Q: The target is pyridoxamine 5'-phosphate oxidase from Dermatophilaceae.

Target sequence: MSDSSVCLTDAQCWDLLASVEFGRLGYSRQGRVEVVPVNYVAQRLGVDEGRLLFRTAAGGKLMGACAGDVVFEVDEVGEERAWSVMVRGRARELGEREAREVEDLPLRPWFAGEKAHVVVIVPQEVSGRSFVLQRPWRRMKPAQVVPPRNPWG

Starting minibinder sequence: MSKEELLKLLKKRRDRLIKFAPKKNDKVVEELYKLFKKKLEGEIDEESLKELKKALEKIKKKYGDEFTGVFLVFDSMYDKIKKNYEEEKKKKQ

Predicted structure:
Amino acid sequence: MSDSSVCLTDAQCWDLLASVEFGRLGYSRQGRVEVVPVNYVAQRLGVDEGRLLFRTAAGGKLMGACAGDVVFEVDEVGEERAWSVMVRGRARELGEREAREVEDLPLRPWFAGEKAHVVVIVPQEVSGRSFVLQRPWRRMKPAQVVPPRNPWG
Amino acid sequence: MSKEELLKLLKKRRDRLIKFAPKKNDKVVEELYKLFKKKLEGEIDEESLKELKKALEKIKKKYGDEFTGVFLVFDSMYDKIKKNYEEEKKKKQ
């Protein structure tokens, strides 16, 4: 059809989430929507399952996401293609035992000799799309300045 | 972005896919990694970019749509390499 984007399967989304380490966390605090950058690890739990993990300092602003609905988004925009993955779910702090089970993951440490809190995003929905970035002006000849002549039209 | 920075990014993304994505992906990830690494270690010009794109598309056909997530990662790497070349070409004009 004429759709320039394609929905990704959950497995494909988790492959993309695995490939990068930086995204954007959205959450609500006192009625305000906050969006903050986050270094994270995607922990795979199955072919089309996973969770997201990150560290935050005690009393850090990211602790405000805990026990609430969150959204996490990762994307890349290239010359010819882009993709975006969104994870909706709930954030919570890991307990002591759980934190020990993931301590060997490459989560960014917090300094000052304190053990940083580990936050998990438990997914409720994962969705993603890939986009074909169309550049119809590249197919135009100099005499064709009014309408672009692309096959999508 | 320098060639060294592109090689570092390529290795980082390969390493993350091997560690955090399913093992069934490992063959296609390694094949794509070796392809991109070899091209980045050589001279980047219009012909080598065309060759890289062709080889990438052949690997996509060889492995099929099951691995689209992996292909998107390497499509992104291709675009970064091409953009870097075009920017460096403009600086020399």

A: All structures and binding outcomes here are computed predictions rather than experimental measurements.

Q: The first design puts glutamate in place of the binder's Lys11 and methionine in place of its Ser76. Lys11, in helix 1, has no steady contact, while Ser76, in helix 4, hydrogen-bonds to the target's Glu76. How does it fare?

A: It scores far above the starting design and becomes the baseline. Glu11 also stays clear of the target, but Met76 packs against the target's Glu76 and Arg81, and the binder's Asp79 gains a salt bridge to Arg81. A long nonpolar side chain plausibly covers this surface better than serine, though this pair alone cannot assign the credit.

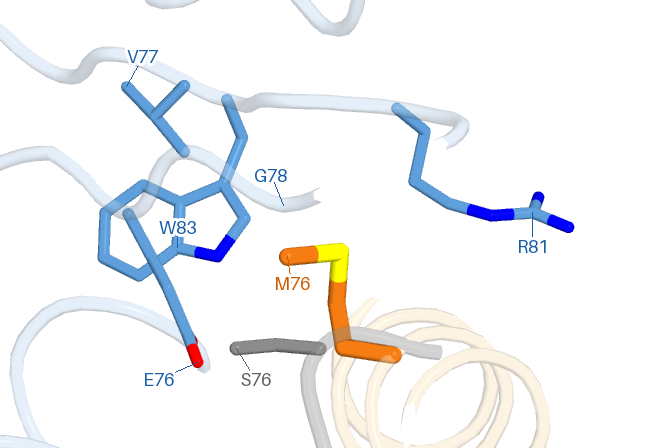
Methionine in place of Ser76 near the target's Glu76, Arg81 and Trp83, with the old side chain gray, the new one orange and target residues blue. Each close-up shows one of several predicted models, with close polar atoms joined by dashes; the description keeps to bonds found in a majority of the models.

Q: What about methionine in place of Leu17 and glutamate in place of Asp75? Leu17, in helix 1, rests on the target's Ser19, and Asp75, in helix 4, packs and forms a salt bridge with the target's Arg81.

A: The score is essentially unchanged, so the baseline stays. Both new residues keep those contacts, as might be expected when one remains nonpolar and the other acidic.

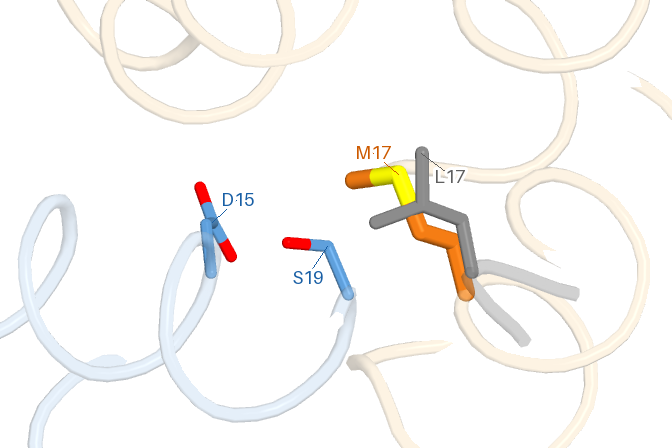
Methionine in place of Leu17, with the target's Asp15 and Ser19.

Q: The binder's Leu72, in helix 4, packs against the target's Leu16 and Trp83. What happens with tyrosine in its place?

A: That is strongly disfavored by the calculation and is dropped. Tyr72 touches the target's Leu8, Leu16 and Ser130 and hydrogen-bonds to Ser130, but the packing on Trp83 is lost at this position. The large, polar-tipped ring probably fits this hydrophobic patch less well than leucine, despite the added hydrogen bond.

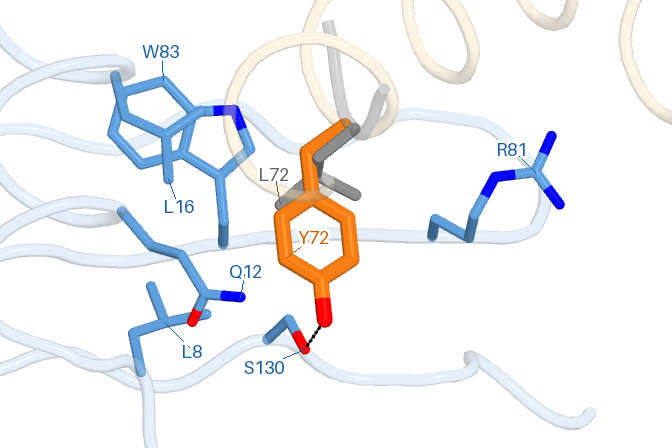
Tyrosine in place of Leu72, with the target's Leu8, Leu16, Trp83 and Ser130.

Q: And phenylalanine in place of Lys80, a helix 4 residue that forms a salt bridge with the target's Glu76?

A: It scores level with the baseline and is not kept. Phe80 packs against that same glutamate, so either packing makes up for the lost charge pair or the pair contributes little.

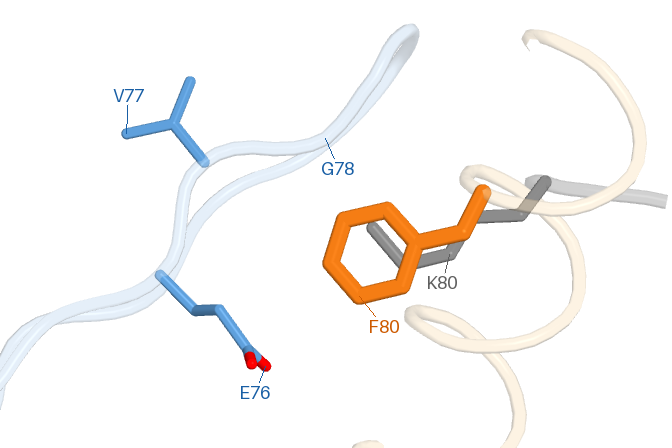
Phenylalanine in place of Lys80, with the target's Glu76, Val77 and Gly78.

Q: In helix 2, the binder's Asn25 hydrogen-bonds to the target's Asp15. How does aspartate do in its place?

A: The calculation finds little difference, and asparagine stays. The hydrogen bond gives way to two negative charges close together. That would ordinarily carry a cost, and the contacts do not explain why none shows.

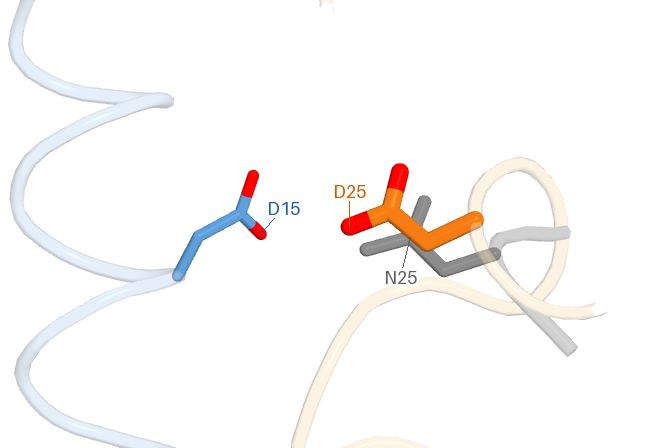
Aspartate in place of Asn25, with the target's Asp15.

Q: Take two swaps in helix 1, glutamate in place of Leu17 and isoleucine in place of Phe20. Leu17 sits on the target's Ser19, and Phe20 packs against the target's Ala18, Val41, Leu105 and Pro106.

A: The pair is far inferior by the score and is set aside. The model cannot place this binder reliably, so there are no new contacts to trust. Adding a charge at a packing position could be responsible, as could removing the ring from a nonpolar patch.

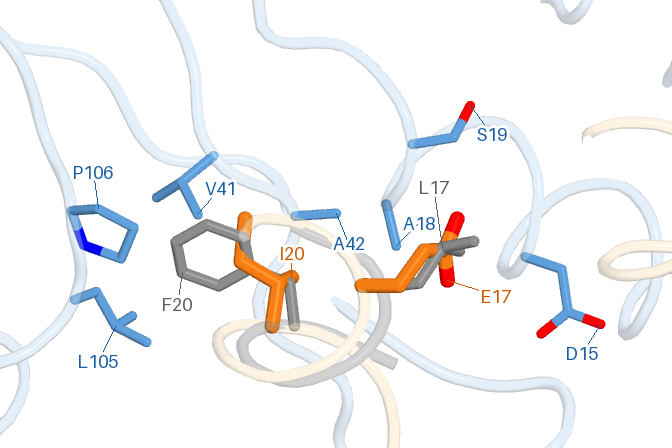
Isoleucine in place of Phe20 and glutamate in place of Leu17, with the target's Ala18, Ser19, Val41 and Pro106.

Q: What does alanine do in place of Val73, which only grazes the target's Leu16 and Ser19 from helix 4?

A: The result is a near tie, leaving the baseline as it is. Ala73 brushes the same two residues, which suggests that valine's extra bulk does little here.

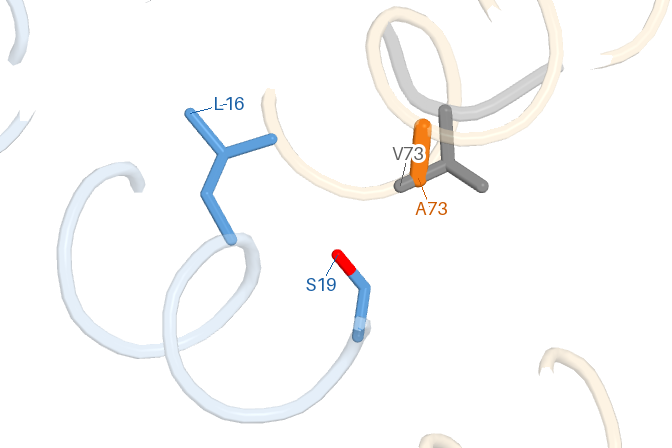
Alanine in place of Val73, with the target's Leu16 and Ser19.

Q: The binder's Glu4, early in helix 1, makes no steady contact with the target. What about lysine in its place?

A: This swap is favored by the calculation and joins the baseline. Lys4 makes no steady contact either, so the contacts do not explain the gain. A more positive binder might suit the acidic target surface from a distance, but that is conjecture.

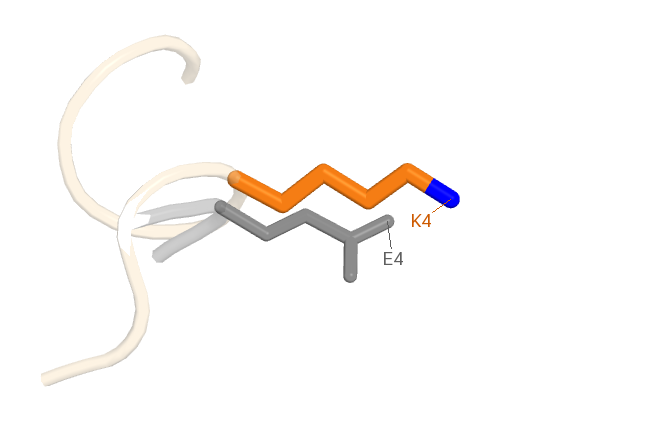
Lysine in place of Glu4, with no target residue close enough to be drawn.

Q: Suppose glycine goes in place of Leu17 and lysine in place of Asp79. Leu17 packs on the target's Ser19, while Asp79, in helix 4, pairs with the target's Arg81 and lies near its Glu80.

A: The design scores far below the baseline and is discarded, with no dependable binding pose predicted. Glycine removes a packing side chain and may loosen helix 1, while lysine would bring a positive charge toward Arg81. Either or both could account for the drop.

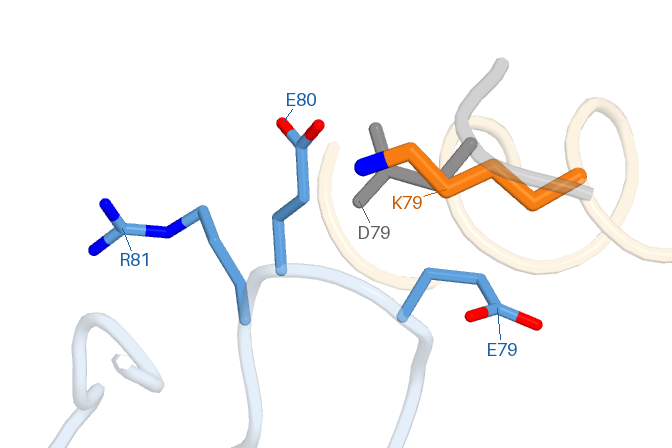
Lysine in place of Asp79, with the target's Glu79, Glu80 and Arg81.

Q: How about serine in place of the binder's Asp75, which has both packing and a salt bridge with the target's Arg81?

A: The score barely moves, and the baseline keeps aspartate. Ser75 still packs on Arg81 without the salt bridge. That charge pair appears dispensable, perhaps because the binder's Asp79 also pairs with the arginine.

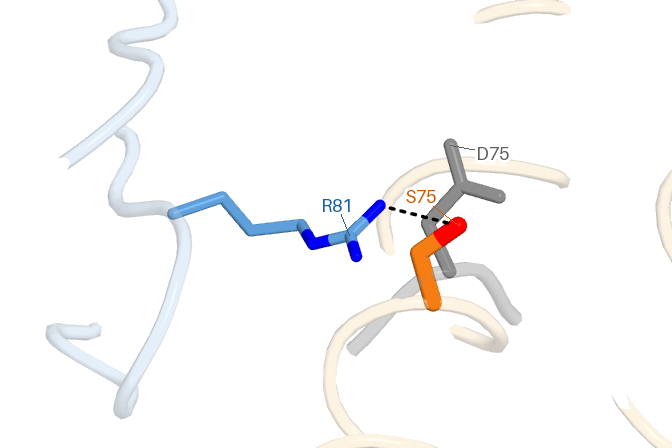
Serine in place of Asp75, with the target's Arg81.

Q: Another design has tyrosine in place of Arg14 and glycine in place of Pro22. Arg14, in helix 1, has no steady target contact, and Pro22, in the loop after it, packs on the target's Arg44.

A: Together they are computed to be highly favorable, and both enter the baseline. Neither new residue touches the target steadily, so direct contacts offer no explanation. Glycine may let the loop settle differently, or tyrosine may help the binder's own fold, but their effects cannot be separated.

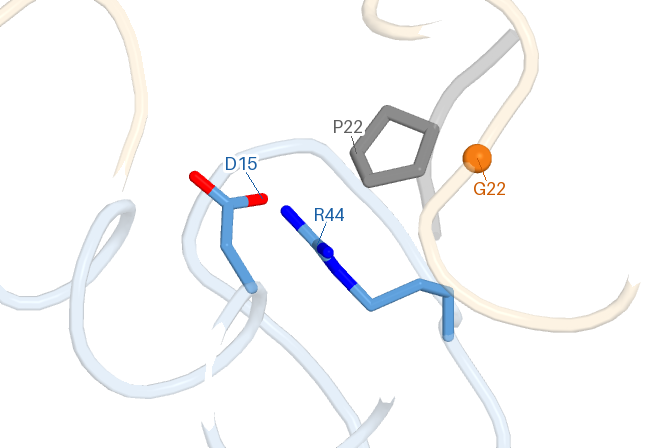
Glycine in place of Pro22, with the target's Asp15 and Arg44.

Q: What follows from asparagine in place of Phe20 along with serine in place of Asp75? Phe20 now packs on the target's Ala18, Val41 and Pro106, and Asp75 still pairs with the target's Arg81.

A: The calculation heavily disfavors this design, so it is not adopted. Asn20 only skims the target's Ala18, Ala42 and Arg44, while Ser75 keeps its packing on Arg81. Since serine alone makes little difference on the previous baseline, the likelier cause is the loss of the phenylalanine, whose nonpolar patch a small amide cannot cover.

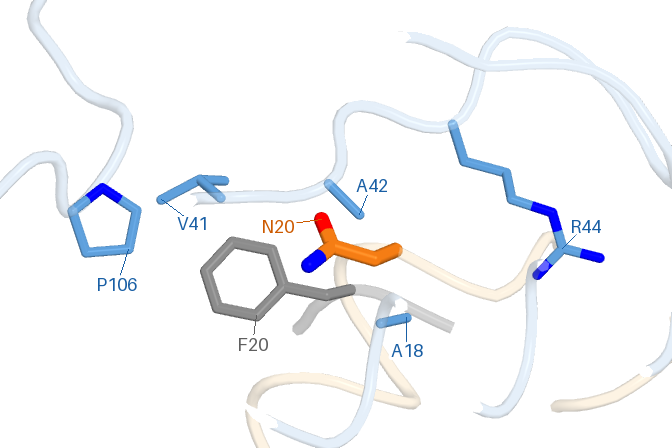
Asparagine in place of Phe20, with the target's Ala18, Val41, Ala42, Arg44 and Pro106.

Q: Consider lysine in place of Gly69 and tyrosine in place of Lys80, both in helix 4. The backbone of Gly69 hydrogen-bonds to the target's Asp15, and Lys80 at this point forms a salt bridge with the target's Glu79.

A: This falls far below the baseline in score and is left behind. Its position on the target is too uncertain to read contacts from. An aromatic ring is tolerated at position 80 in an earlier design, so suspicion leans toward Lys69, which may crowd a spot where the backbones come close. Neither swap is tested alone, however.

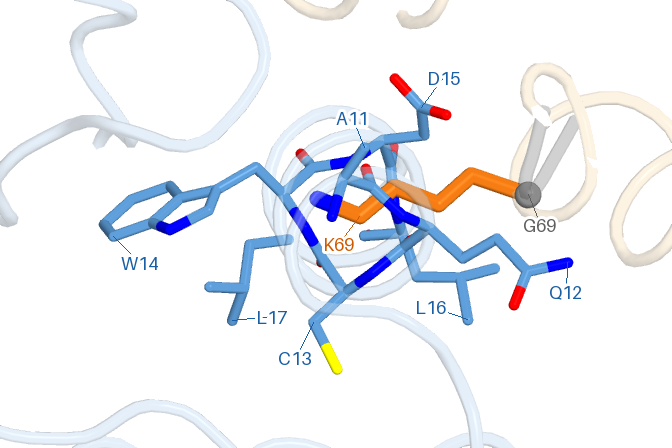
Lysine in place of Gly69, laid onto the earlier design's pose, with the target's Gln12, Asp15 and Leu16.

Q: What about asparagine in place of Arg13 and tryptophan in place of Lys53? Arg13, in helix 1, forms a salt bridge with the target's Glu76, and Lys53, in helix 3, sits near the like charge of the target's Arg81.

A: By the score it is much inferior, and the baseline holds. Asn13 makes only glancing contact with the target's Ser19, and Trp53 has no steady partner. Losing the salt bridge is a plausible cause, though the bulky tryptophan could also disturb the binder.

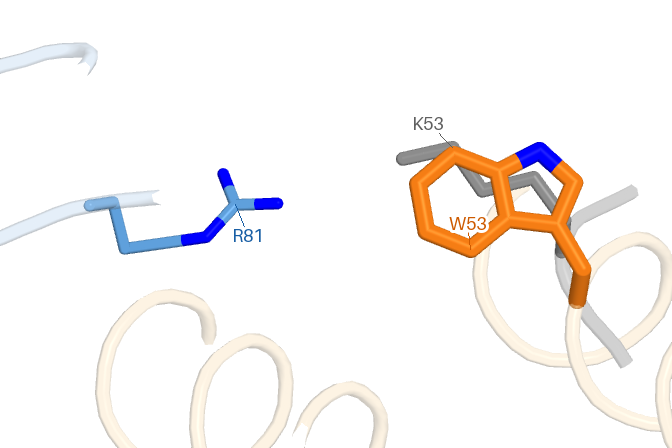
Tryptophan in place of Lys53, with the target's Arg81.

Q: The binder's Met76 now packs against the target's Glu76, Val77, Arg81 and Trp83. How does asparagine fare in its place?

A: It is computed to be very unfavorable and is not retained. Asn76 packs and hydrogen-bonds with the target's Glu76 but no longer packs on the other three, and the binder's Asp79 loses its salt bridge to Arg81. One polar contact seems a poor trade for broad packing.

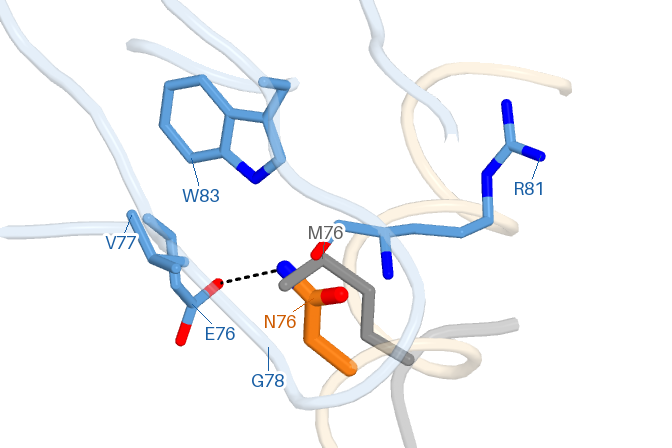
Asparagine in place of Met76, with the target's Glu76, Val77, Arg81 and Trp83.

Q: And serine in place of Met76, putting the starting residue back against those four target residues?

A: Serine scores far below methionine, which stays. Ser76 makes just its original hydrogen bond to the target's Glu76. This single swap shows that methionine matters to the prediction, probably because short polar side chains cannot reach across the patch to Trp83.

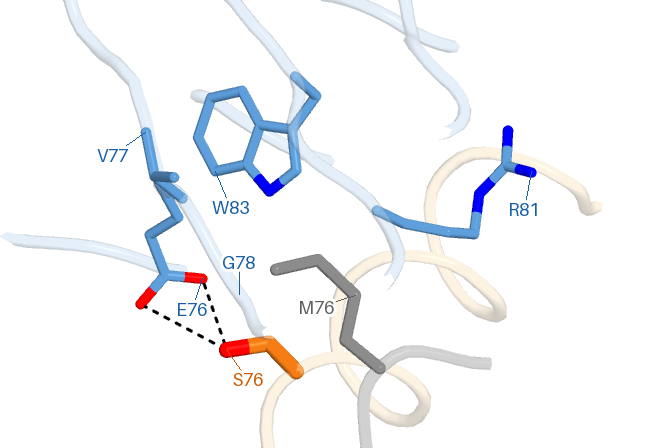
Serine in place of Met76, with the target's Glu76, Val77, Arg81 and Trp83.

Q: In the loop before helix 4, the binder's Asp65 lightly brushes the target's Gln12. What does glutamate do in its place?

A: The two are about equal by the score, so aspartate remains. Glu65 makes the same faint contact, as fits a conservative swap at the edge of the interface.

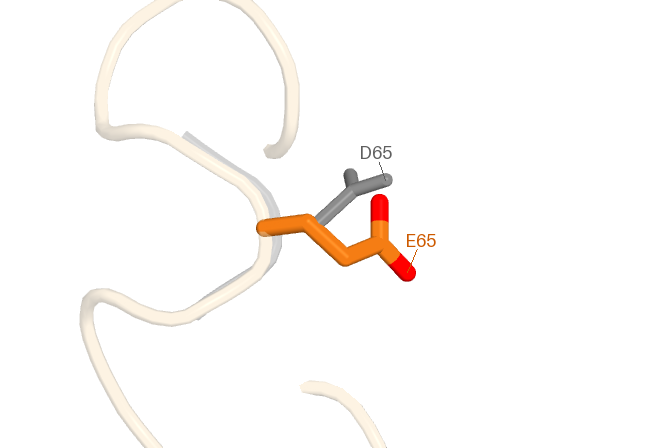
Glutamate in place of Asp65, with no target residue close enough to be drawn.

Q: Which design is best overall?

A: It is the baseline carrying Lys4, Glu11, Tyr14, Gly22 and Met76. It scores far above the start, and its interface is predicted with confidence.

Final sequence: MSKKELLKLLEKRYDRLIKFAGKKNDKVVEELYKLFKKKLEGEIDEESLKELKKALEKIKKKYGDEFTGVFLVFDMMYDKIKKNYEEEKKKKQ

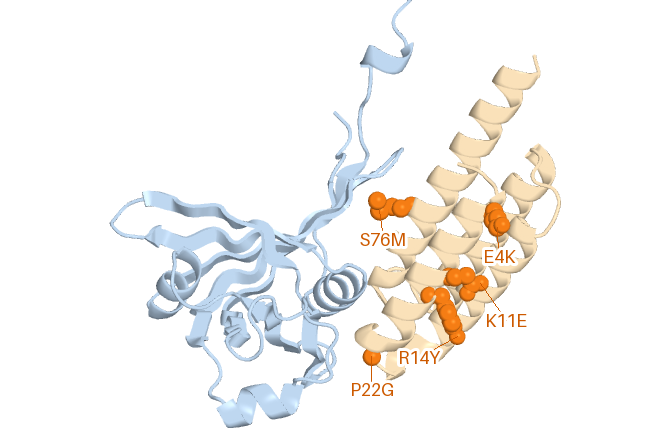
The whole final complex, with the target pale blue, the binder pale orange and the side chains that differ from the start as orange spheres.

Q: What does this target want from a binder?

A: The predictions favor three nonpolar anchors on the binder: a long side chain like Met76 across the target's Glu76, Val77, Arg81 and Trp83; Leu72 against the target's Leu16 and Trp83; and an aromatic Phe20 over the target's Ala18, Val41 and Pro106. They disfavor short polar residues at 76, tyrosine at 72 and, on the evidence of paired swaps, isoleucine or asparagine at 20.

Paired swaps also suggest keeping leucine or methionine at binder position 17, Gly69 close to the target's Asp15, Arg13 opposite the target's Glu76, and Asp79 opposite the target's Arg81. Binder positions 25, 65, 73, 75 and 80 tolerate the single swaps tried. Some gains come from residues with no steady contact, for reasons that remain unclear, but at the interface the predictions favor well-fitted packing over an extra hydrogen bond.